The starting design is an 80-residue helical minibinder modelled against a bacterial ferredoxin. It lays its first and third helices across a target loop rich in cysteine and glycine. All structures and binding effects described here come from computation, and none has been measured.

Target sequence: MRIQVDQDKCCGSGMCVLAAPDVFDQREEDGIVELLDAKPPQTLWPDIREAAAGCPSWAIEVDET

Starting binder sequence: SHLPSYRLLRRLLKNITRNFEKLVKQAGDDERRIRLIEDIAELIEEAERAIENGAPIEEAMRIYEAIIHLVVELMEAIRQ

This is the structural model for those sequences.
């Protein structure tokens, strides 16, 4: 699994942190998403899929090829 | 499907408020953007009061989701 975040699309909602707190965090200054772990273990993959699907501004993309 | 704790929701609200404050600086004098800003500011206050008064987490989250939707709309309006 490869994860990409587009910080310019991020609205600062933190829905990704709610879904996958071990993978995503928010910048202190403006709440914009940061990626903590770019290659997380398979046990976290369902949470990451939920974070990408639930992002209100589509800032998270997941590639599983 | 995930509901946050009140502690997490307070953090989420603080973080989106910081992003909102940055967007306000970018909005200029556009009437549509100003109306969005006023609506967002009112919803933030409503969410804060709901949390402070111990409203059910589902109610506070509904207000937070409304904030999210308007912030996305403001971001789109600024880019046009």
């Amino acid at each position: 699994m490869r994860i990409q975040v587009d910080q310019d699309k991020c609205c600062g909602s933190g829905m990704c942190v709610l879904a996958a707190p071990d993978v995503f965090d928010q910048r202190e200054e403006d709440g914009i998403v940061e990626l903590l772990d770019a290659k997380p273990p398979q046990t976290l993959w369902p949470d990451i899929r939920e974070a990408a699907a639930g992002c209100p501004s589509w800032a998270i993309e997941v590639d599983e090829t | 499907s995930h509901l946050p704790s009140y502690r997490l929701l307070r953090r989420l609200l603080k973080n989106i408020t910081r992003n909102f404050e940055k967007l306000v600086k970018q909005a200029g004098d556009d009437e549509r953007r100003i109306r969005l800003i006023e609506d967002i500011a009112e919803l933030i206050e409503e969410a804060e009061r709901a949390i402070e008064n111990g409203a059910p987490i589902e109610e506070a989250m509904r207000i937070y989701e409304a904030i999210i939707h308007l912030v996305v709309e403001l971001m789109e309006a600024i880019r046009q």

On helix 1, the binder's Leu12, Ile16 and Asn19 follow that loop, which runs from target Cys10 to Gly14, while its Asn15, Arg18 and Lys22 face a largely acidic stretch from target Gln26 to Gly31. On helix 3, Met61, Tyr64, Ile68, Val72 and Met75 cover the target's Met15, Ser13, Pro56, Cys11 and Cys10, and Arg79 reaches the backbone of target Asp8. Near the binder's N terminus, His2 and Pro4 rest on target Leu18.

## Leucine 12 to methionine

The first variant changes leucine 12 to methionine in helix 1, where the leucine lies against target Gly14. For binding to the target, the mutation is predicted to be neutral.

The methionine only grazes the target from Gly12 to Met15, and binder Met75 picks up a contact with target Lys9. A flexible nonpolar chain seems an adequate substitute here, but it offers no advantage, so the starting design remains the current lead.

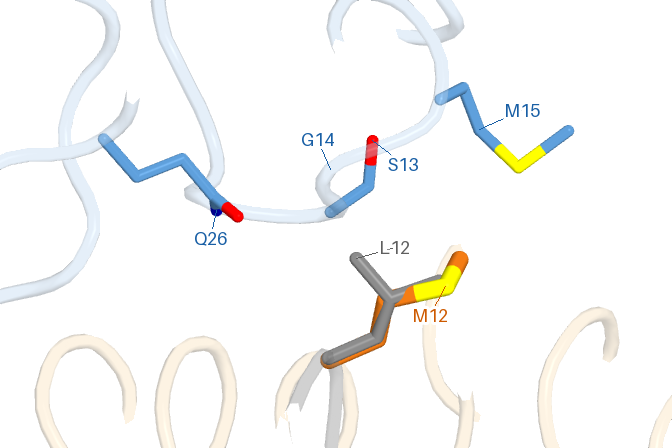
Leucine 12 to methionine, with the old side chain in gray, the new one in orange, and target Ser13, Gly14, Met15 and Gln26 in blue. Throughout, dashed lines are the polar contacts of just the one model drawn; the discussion ignores those that don't recur across predictions.

## Isoleucine 68 to valine

In helix 3, binder Ile68 nestles among target Ser13, Met15 and Pro56. The binder bearing valine here is expected to stick to the target less well than the current lead.

Valine still meets Ser13 and Pro56 but falls short of Met15, and binder Ile16 loses touch with target Gly12. Isoleucine's extra carbon probably helps fill this hollow, and it stays.

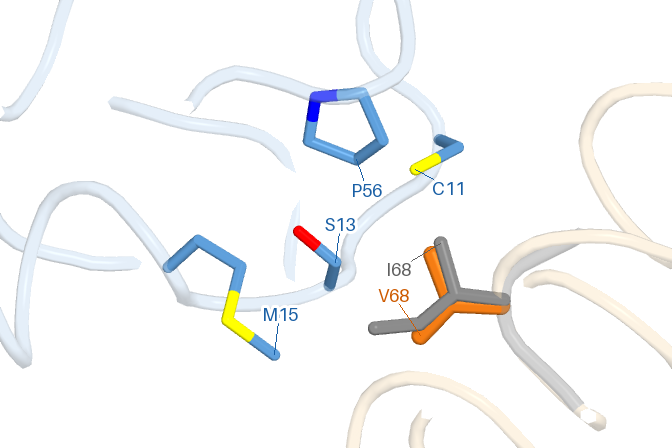
Isoleucine 68 to valine, beside target Cys11, Ser13, Met15 and Pro56.

## Asparagine 15 to tyrosine

Binder Asn15, in helix 1, hydrogen-bonds to target Gln26 and sits against both that residue and Gly31. If tyrosine is introduced here, predicted binding improves.

The hydrogen bond goes, but the tyrosine keeps contact with Gln26 and Gly31 and extends to target Glu28. Covering this surface is apparently worth more than the polar interaction it replaces. This variant becomes the current lead.

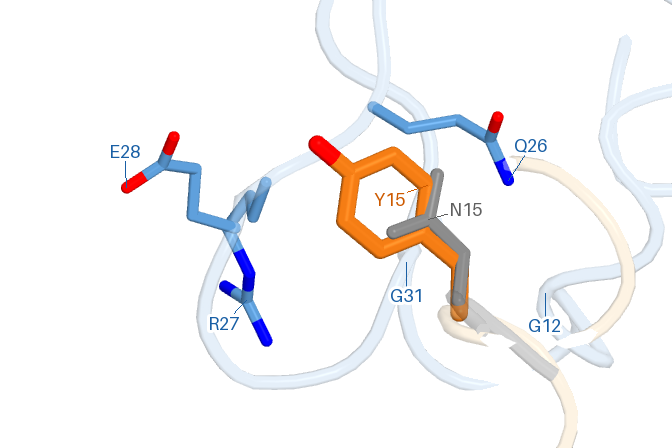
Asparagine 15 to tyrosine, with target Gly12, Gln26, Arg27, Glu28 and Gly31.

## Aspartate 30 to arginine

The binder's own Asp30 lies in a loop and has no lasting contact with the target. With arginine in its place, computed affinity shows a large decline from the current lead.

The variant cannot be placed on the target with confidence, so there are no new contacts to interpret. Reversing a charge might disturb the binder itself, but the interface offers no explanation. The mutation is dropped.

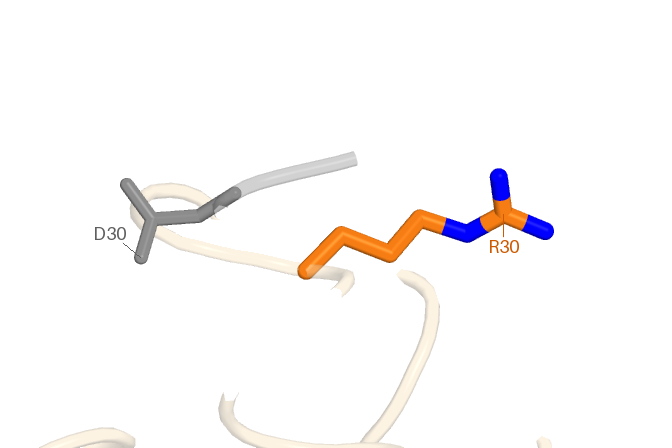
Aspartate 30 to arginine, with the variant laid onto the earlier design's pose and no target residue near enough to draw.

## Alanine 55 to valine

Binder Ala55 is another loop residue that does not consistently reach the target. Changing alanine 55 to valine is neutral for modelled binding.

Valine does not engage the target either, and the loop presumably has room for the extra bulk. The current lead keeps alanine.

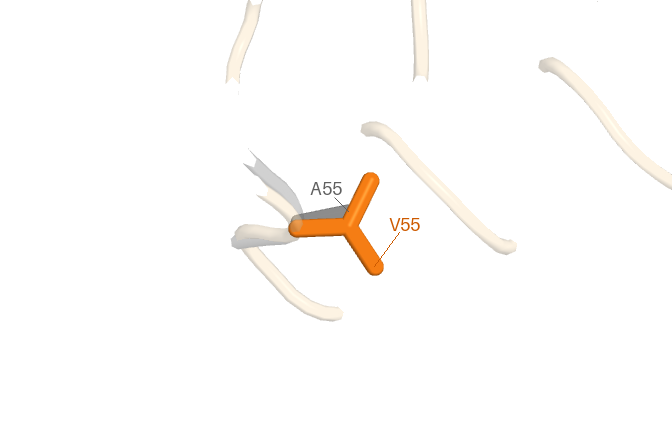
Alanine 55 to valine, with no target residue close enough to be shown.

## Tyrosine 15 to leucine

Back in helix 1, the binder's new Tyr15 covers target Gln26, Glu28 and Gly31. The variant carrying leucine instead is predicted to hold the target better than the current lead.

Leucine touches the same residues, and the gains appear around it. Binder Arg11 now hydrogen-bonds to the backbone of target Gln26, and both Arg11 and binder Lys14 form salt bridges with target Glu28. A compact, helix-friendly side chain may preserve the coverage that tyrosine gave while letting its charged neighbours approach. Leu15 is carried forward.

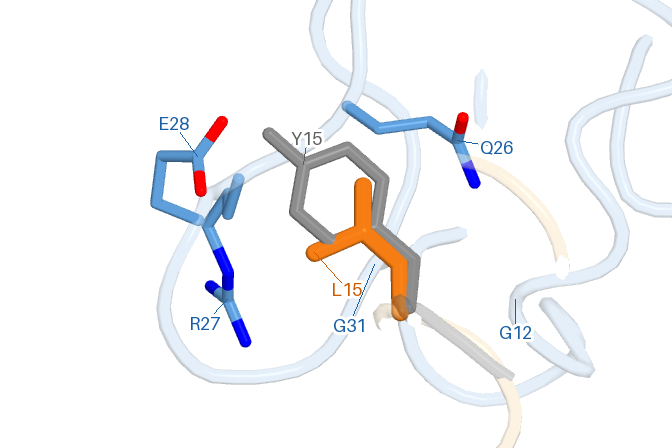
Tyrosine 15 to leucine, alongside target Gly12, Gln26, Arg27, Glu28 and Gly31.

## Leucine 12 to valine

Binder Leu12 still rests on target Gly14. If valine is put in its place, binding is expected to weaken sharply.

Valine touches target Gly14 and Leu18, and binder Leu8 gains contacts with target Val17, Leu18 and Pro21. However, binder His2 leaves target Leu18, binder Arg18 stops lying against target Glu29, and binder Asn19 loses its hydrogen bond to the backbone of target Cys11. This suggests that a short side chain branched at the beta carbon reseats helix 1 unfavorably. Leucine is retained.

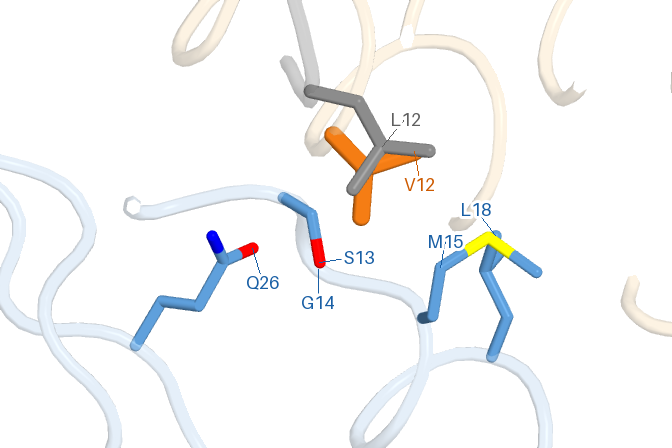
Leucine 12 to valine, with target Ser13, Gly14, Met15, Leu18 and Gln26.

## Leucine 12 to glutamine

Changing leucine 12 to glutamine puts a polar amide where the binder meets target Gly14. Predicted affinity declines from that of the current lead.

Glutamine makes a hydrogen bond to the Gly14 backbone, while binder Tyr64 trades its packing against target Met15 for Ser13. The new bond probably fails to repay the cost of stripping water from the amide. Taken with methionine and valine, this points to a preference for a nonpolar chain without beta branching, and Leu12 stays.

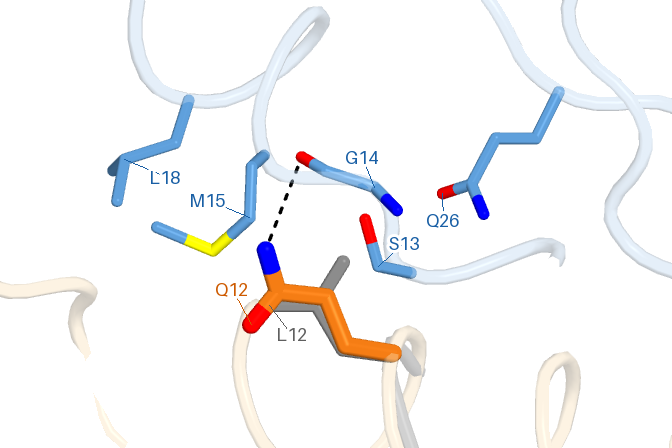
Leucine 12 to glutamine, near target Ser13, Gly14, Met15, Leu18 and Gln26.

## Methionine 75 to phenylalanine

Toward the end of helix 3, binder Met75 lies over target Cys10 and Cys11. For binding to the target, phenylalanine here is computed to be detrimental.

The ring contacts target Lys9 and Cys11 but gives up Cys10. Binder Asn19 switches its hydrogen bond from the backbone of target Cys11 to that of target Asp30, and binder Arg79 lets go of target Asp8. A rigid ring likely cannot follow the loop as methionine does, so the current lead is unchanged.

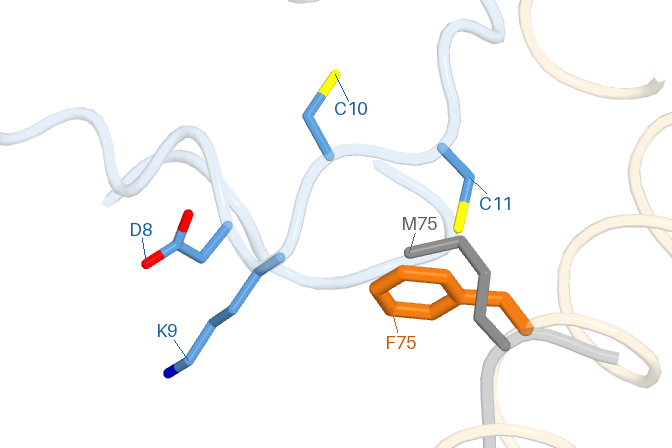
Methionine 75 to phenylalanine, with target Asp8, Lys9, Cys10 and Cys11.

## Asparagine 19 to arginine

Binder Asn19, in helix 1, hydrogen-bonds to the backbone of target Cys11. The binder bearing arginine here is predicted to stick more tightly than the current lead.

Arginine bonds to the backbone of target Cys10 instead and lies against target Cys11 and Ile32. Binder Met75 adds a contact with target Lys9. Binder Lys22 loses its salt bridge to target Asp30, but also escapes the nearby positive charge of target Arg27. The likely advantage is length, since arginine can supply both a backbone hydrogen bond and packing along its stem. This variant becomes the current lead.

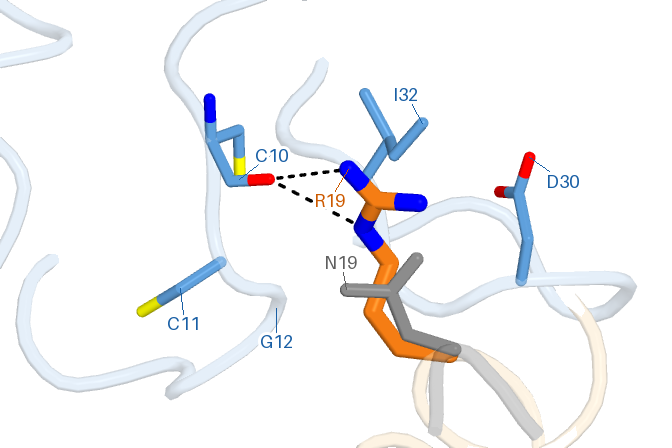
Asparagine 19 to arginine, among target Cys10, Cys11, Gly12, Asp30 and Ile32.

## Leucine 8 to valine

Early in helix 1, binder Leu8 leans on target Leu18. If it is shortened to valine, modelled binding stays about the same.

Valine hardly reaches Leu18, and binder Met61 loses contact with target Met15. These contacts seem to matter little, perhaps because other binder residues also cover both partners. The mutation is not kept.

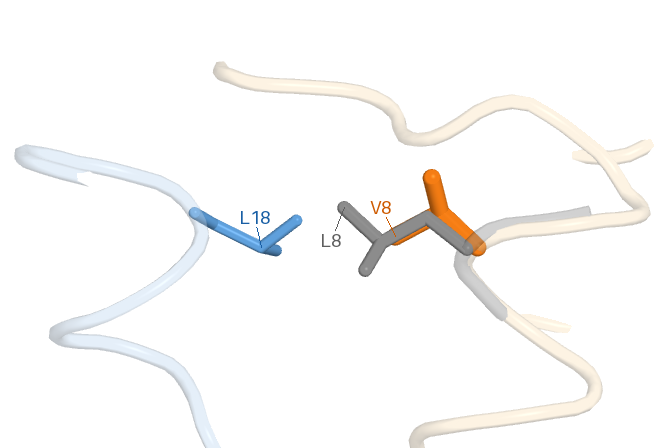
Leucine 8 to valine, next to target Leu18.

## Arginine 19 to proline

This variant changes arginine 19 to proline, replacing the binder side chain that bonds to the target's Cys10 backbone and lies along Cys11 and Ile32. Computed affinity falls far below that of the current lead.

Proline only brushes target Cys11, Gly12 and Asp30. Binder Met75 comes away from target Lys9 and Cys10, and binder Arg18 replaces Lys22 against target Asp30. Proline lacks both arginine's reach and the backbone NH that a helix uses for hydrogen bonding, so it probably damages the contact and the helix together. Arg19 stays.

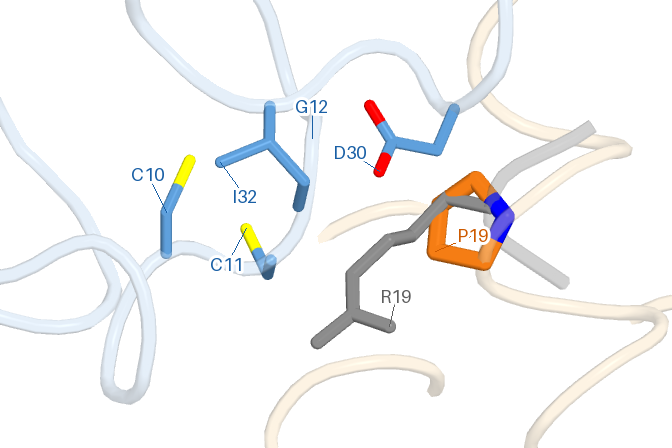
Arginine 19 to proline, with target Cys10, Cys11, Gly12, Asp30 and Ile32.

## Aspartate 30 to arginine, revisited

The binder's loop residue Asp30, which has no stable partner on the target, is again changed to arginine, now alongside Leu15 and Arg19. In this setting the mutation is predicted to be neutral.

Arginine finds no lasting partner either and is not adopted. The revised interface may tolerate it better, or the earlier decline may reflect an uncertain model. The contacts do not settle which.

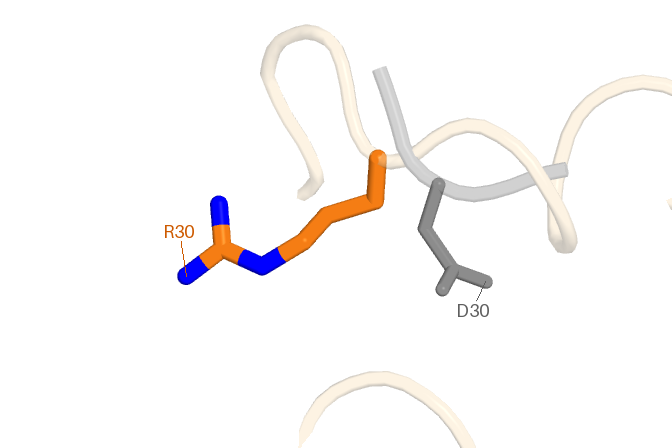
Aspartate 30 to arginine, with no target residue within drawing distance.

## Leucine 12 to methionine, revisited

Binder Leu12, seated on target Gly14, is changed to methionine in the same background. This variant is expected to stick about as well as the current lead.

Methionine skims target Ser13, Gly14 and Met15. Binder Arg19 gains a contact with target Gly12, while binder Tyr64 loses its contact with target Met15. These small shifts appear to balance, much as before, and leucine remains.

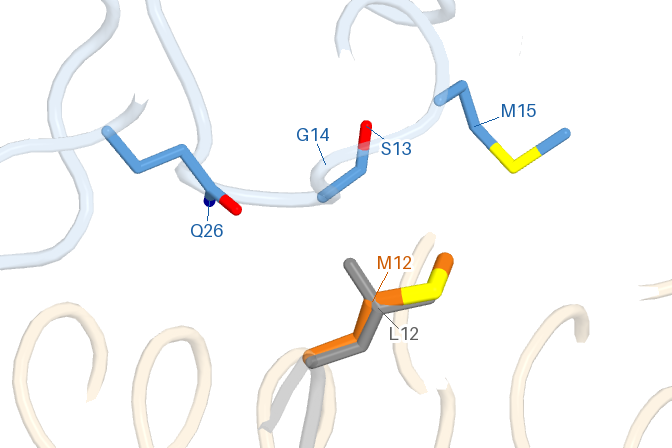
Leucine 12 to methionine, beside target Ser13, Gly14, Met15 and Gln26.

## Lysine 14 to arginine

Binder Lys14, in helix 1, forms a salt bridge with target Glu28. If arginine is introduced, predicted binding is essentially unchanged.

The salt bridge persists, although binder Met75 slips off target Lys9. Either positive side chain seems able to serve here, and the current lead keeps lysine.

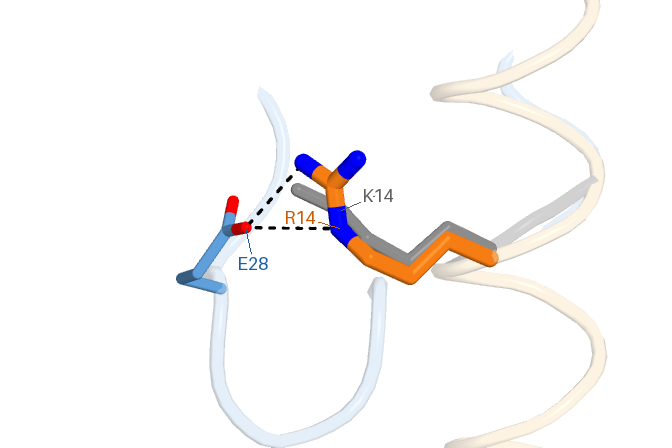
Lysine 14 to arginine, with target Glu28.

## Valine 72 to tryptophan

In helix 3, binder Val72 fits against target Cys11 and Pro56. With tryptophan there, modelled affinity declines from the current lead.

The indole meets target Ser57 and Trp58 instead of valine's partners. It is probably too large for the original niche, and the surface it finds does not seem to compensate. Valine is kept.

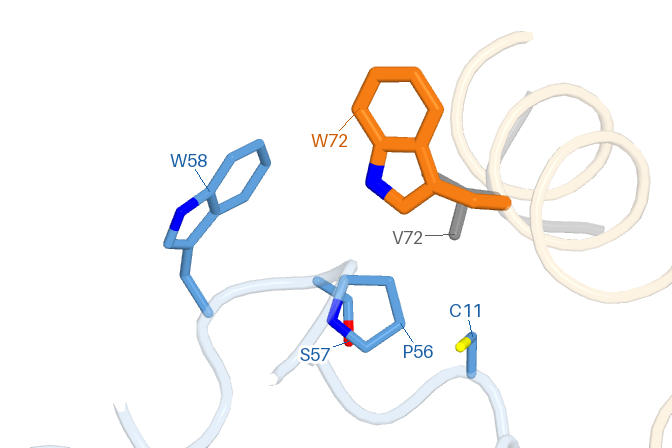
Valine 72 to tryptophan, with target Cys11, Pro56, Ser57 and Trp58.

## The best design and what the target favors

The best design carries asparagine 15 to leucine and asparagine 19 to arginine. It is predicted to bind far better than the starting design, and its interface is modelled with confidence.

Final binder sequence: SHLPSYRLLRRLLKLITRRFEKLVKQAGDDERRIRLIEDIAELIEEAERAIENGAPIEEAMRIYEAIIHLVVELMEAIRQ

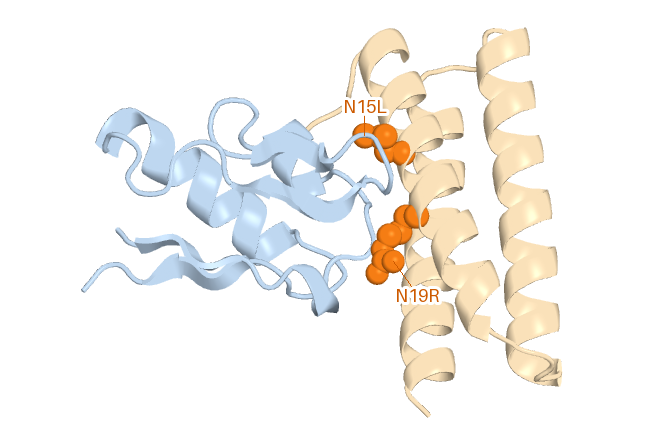
The whole final complex, with the target in pale blue, the binder in pale orange and the side chains that differ from the start as orange spheres.

On binder helix 1, the predictions favor leucine or methionine at position 12 over target Gly14, a compact hydrophobic residue such as leucine at 15 against target Gln26, Glu28 and Gly31, and arginine at 19 reaching target Cys10, Cys11 and Ile32. Positive side chains around them complement the acidic patch. Binder Arg11, Lys14 and Arg18 all pair with target Glu28, Arg11 also pairs with target Asp25, and arginine serves as well as lysine at 14.

On helix 3, they favor keeping the closely fitted nonpolar set of Ile68, Val72 and Met75 over the target's cysteine loop, Met15 and Pro56. Binder Met61 and Tyr64 extend that face, though neither was varied. Position 8 tolerates a smaller residue, and the loop mutations at 30 and 55 bring no gain.

The predictions argue against valine or glutamine at 12, proline at 19, a shorter side chain at 68, and bulky aromatic rings at 72 or 75. Overall, they favor nonpolar side chains sized to the target's loops, bordered by long basic residues that reach its backbone and carboxylates.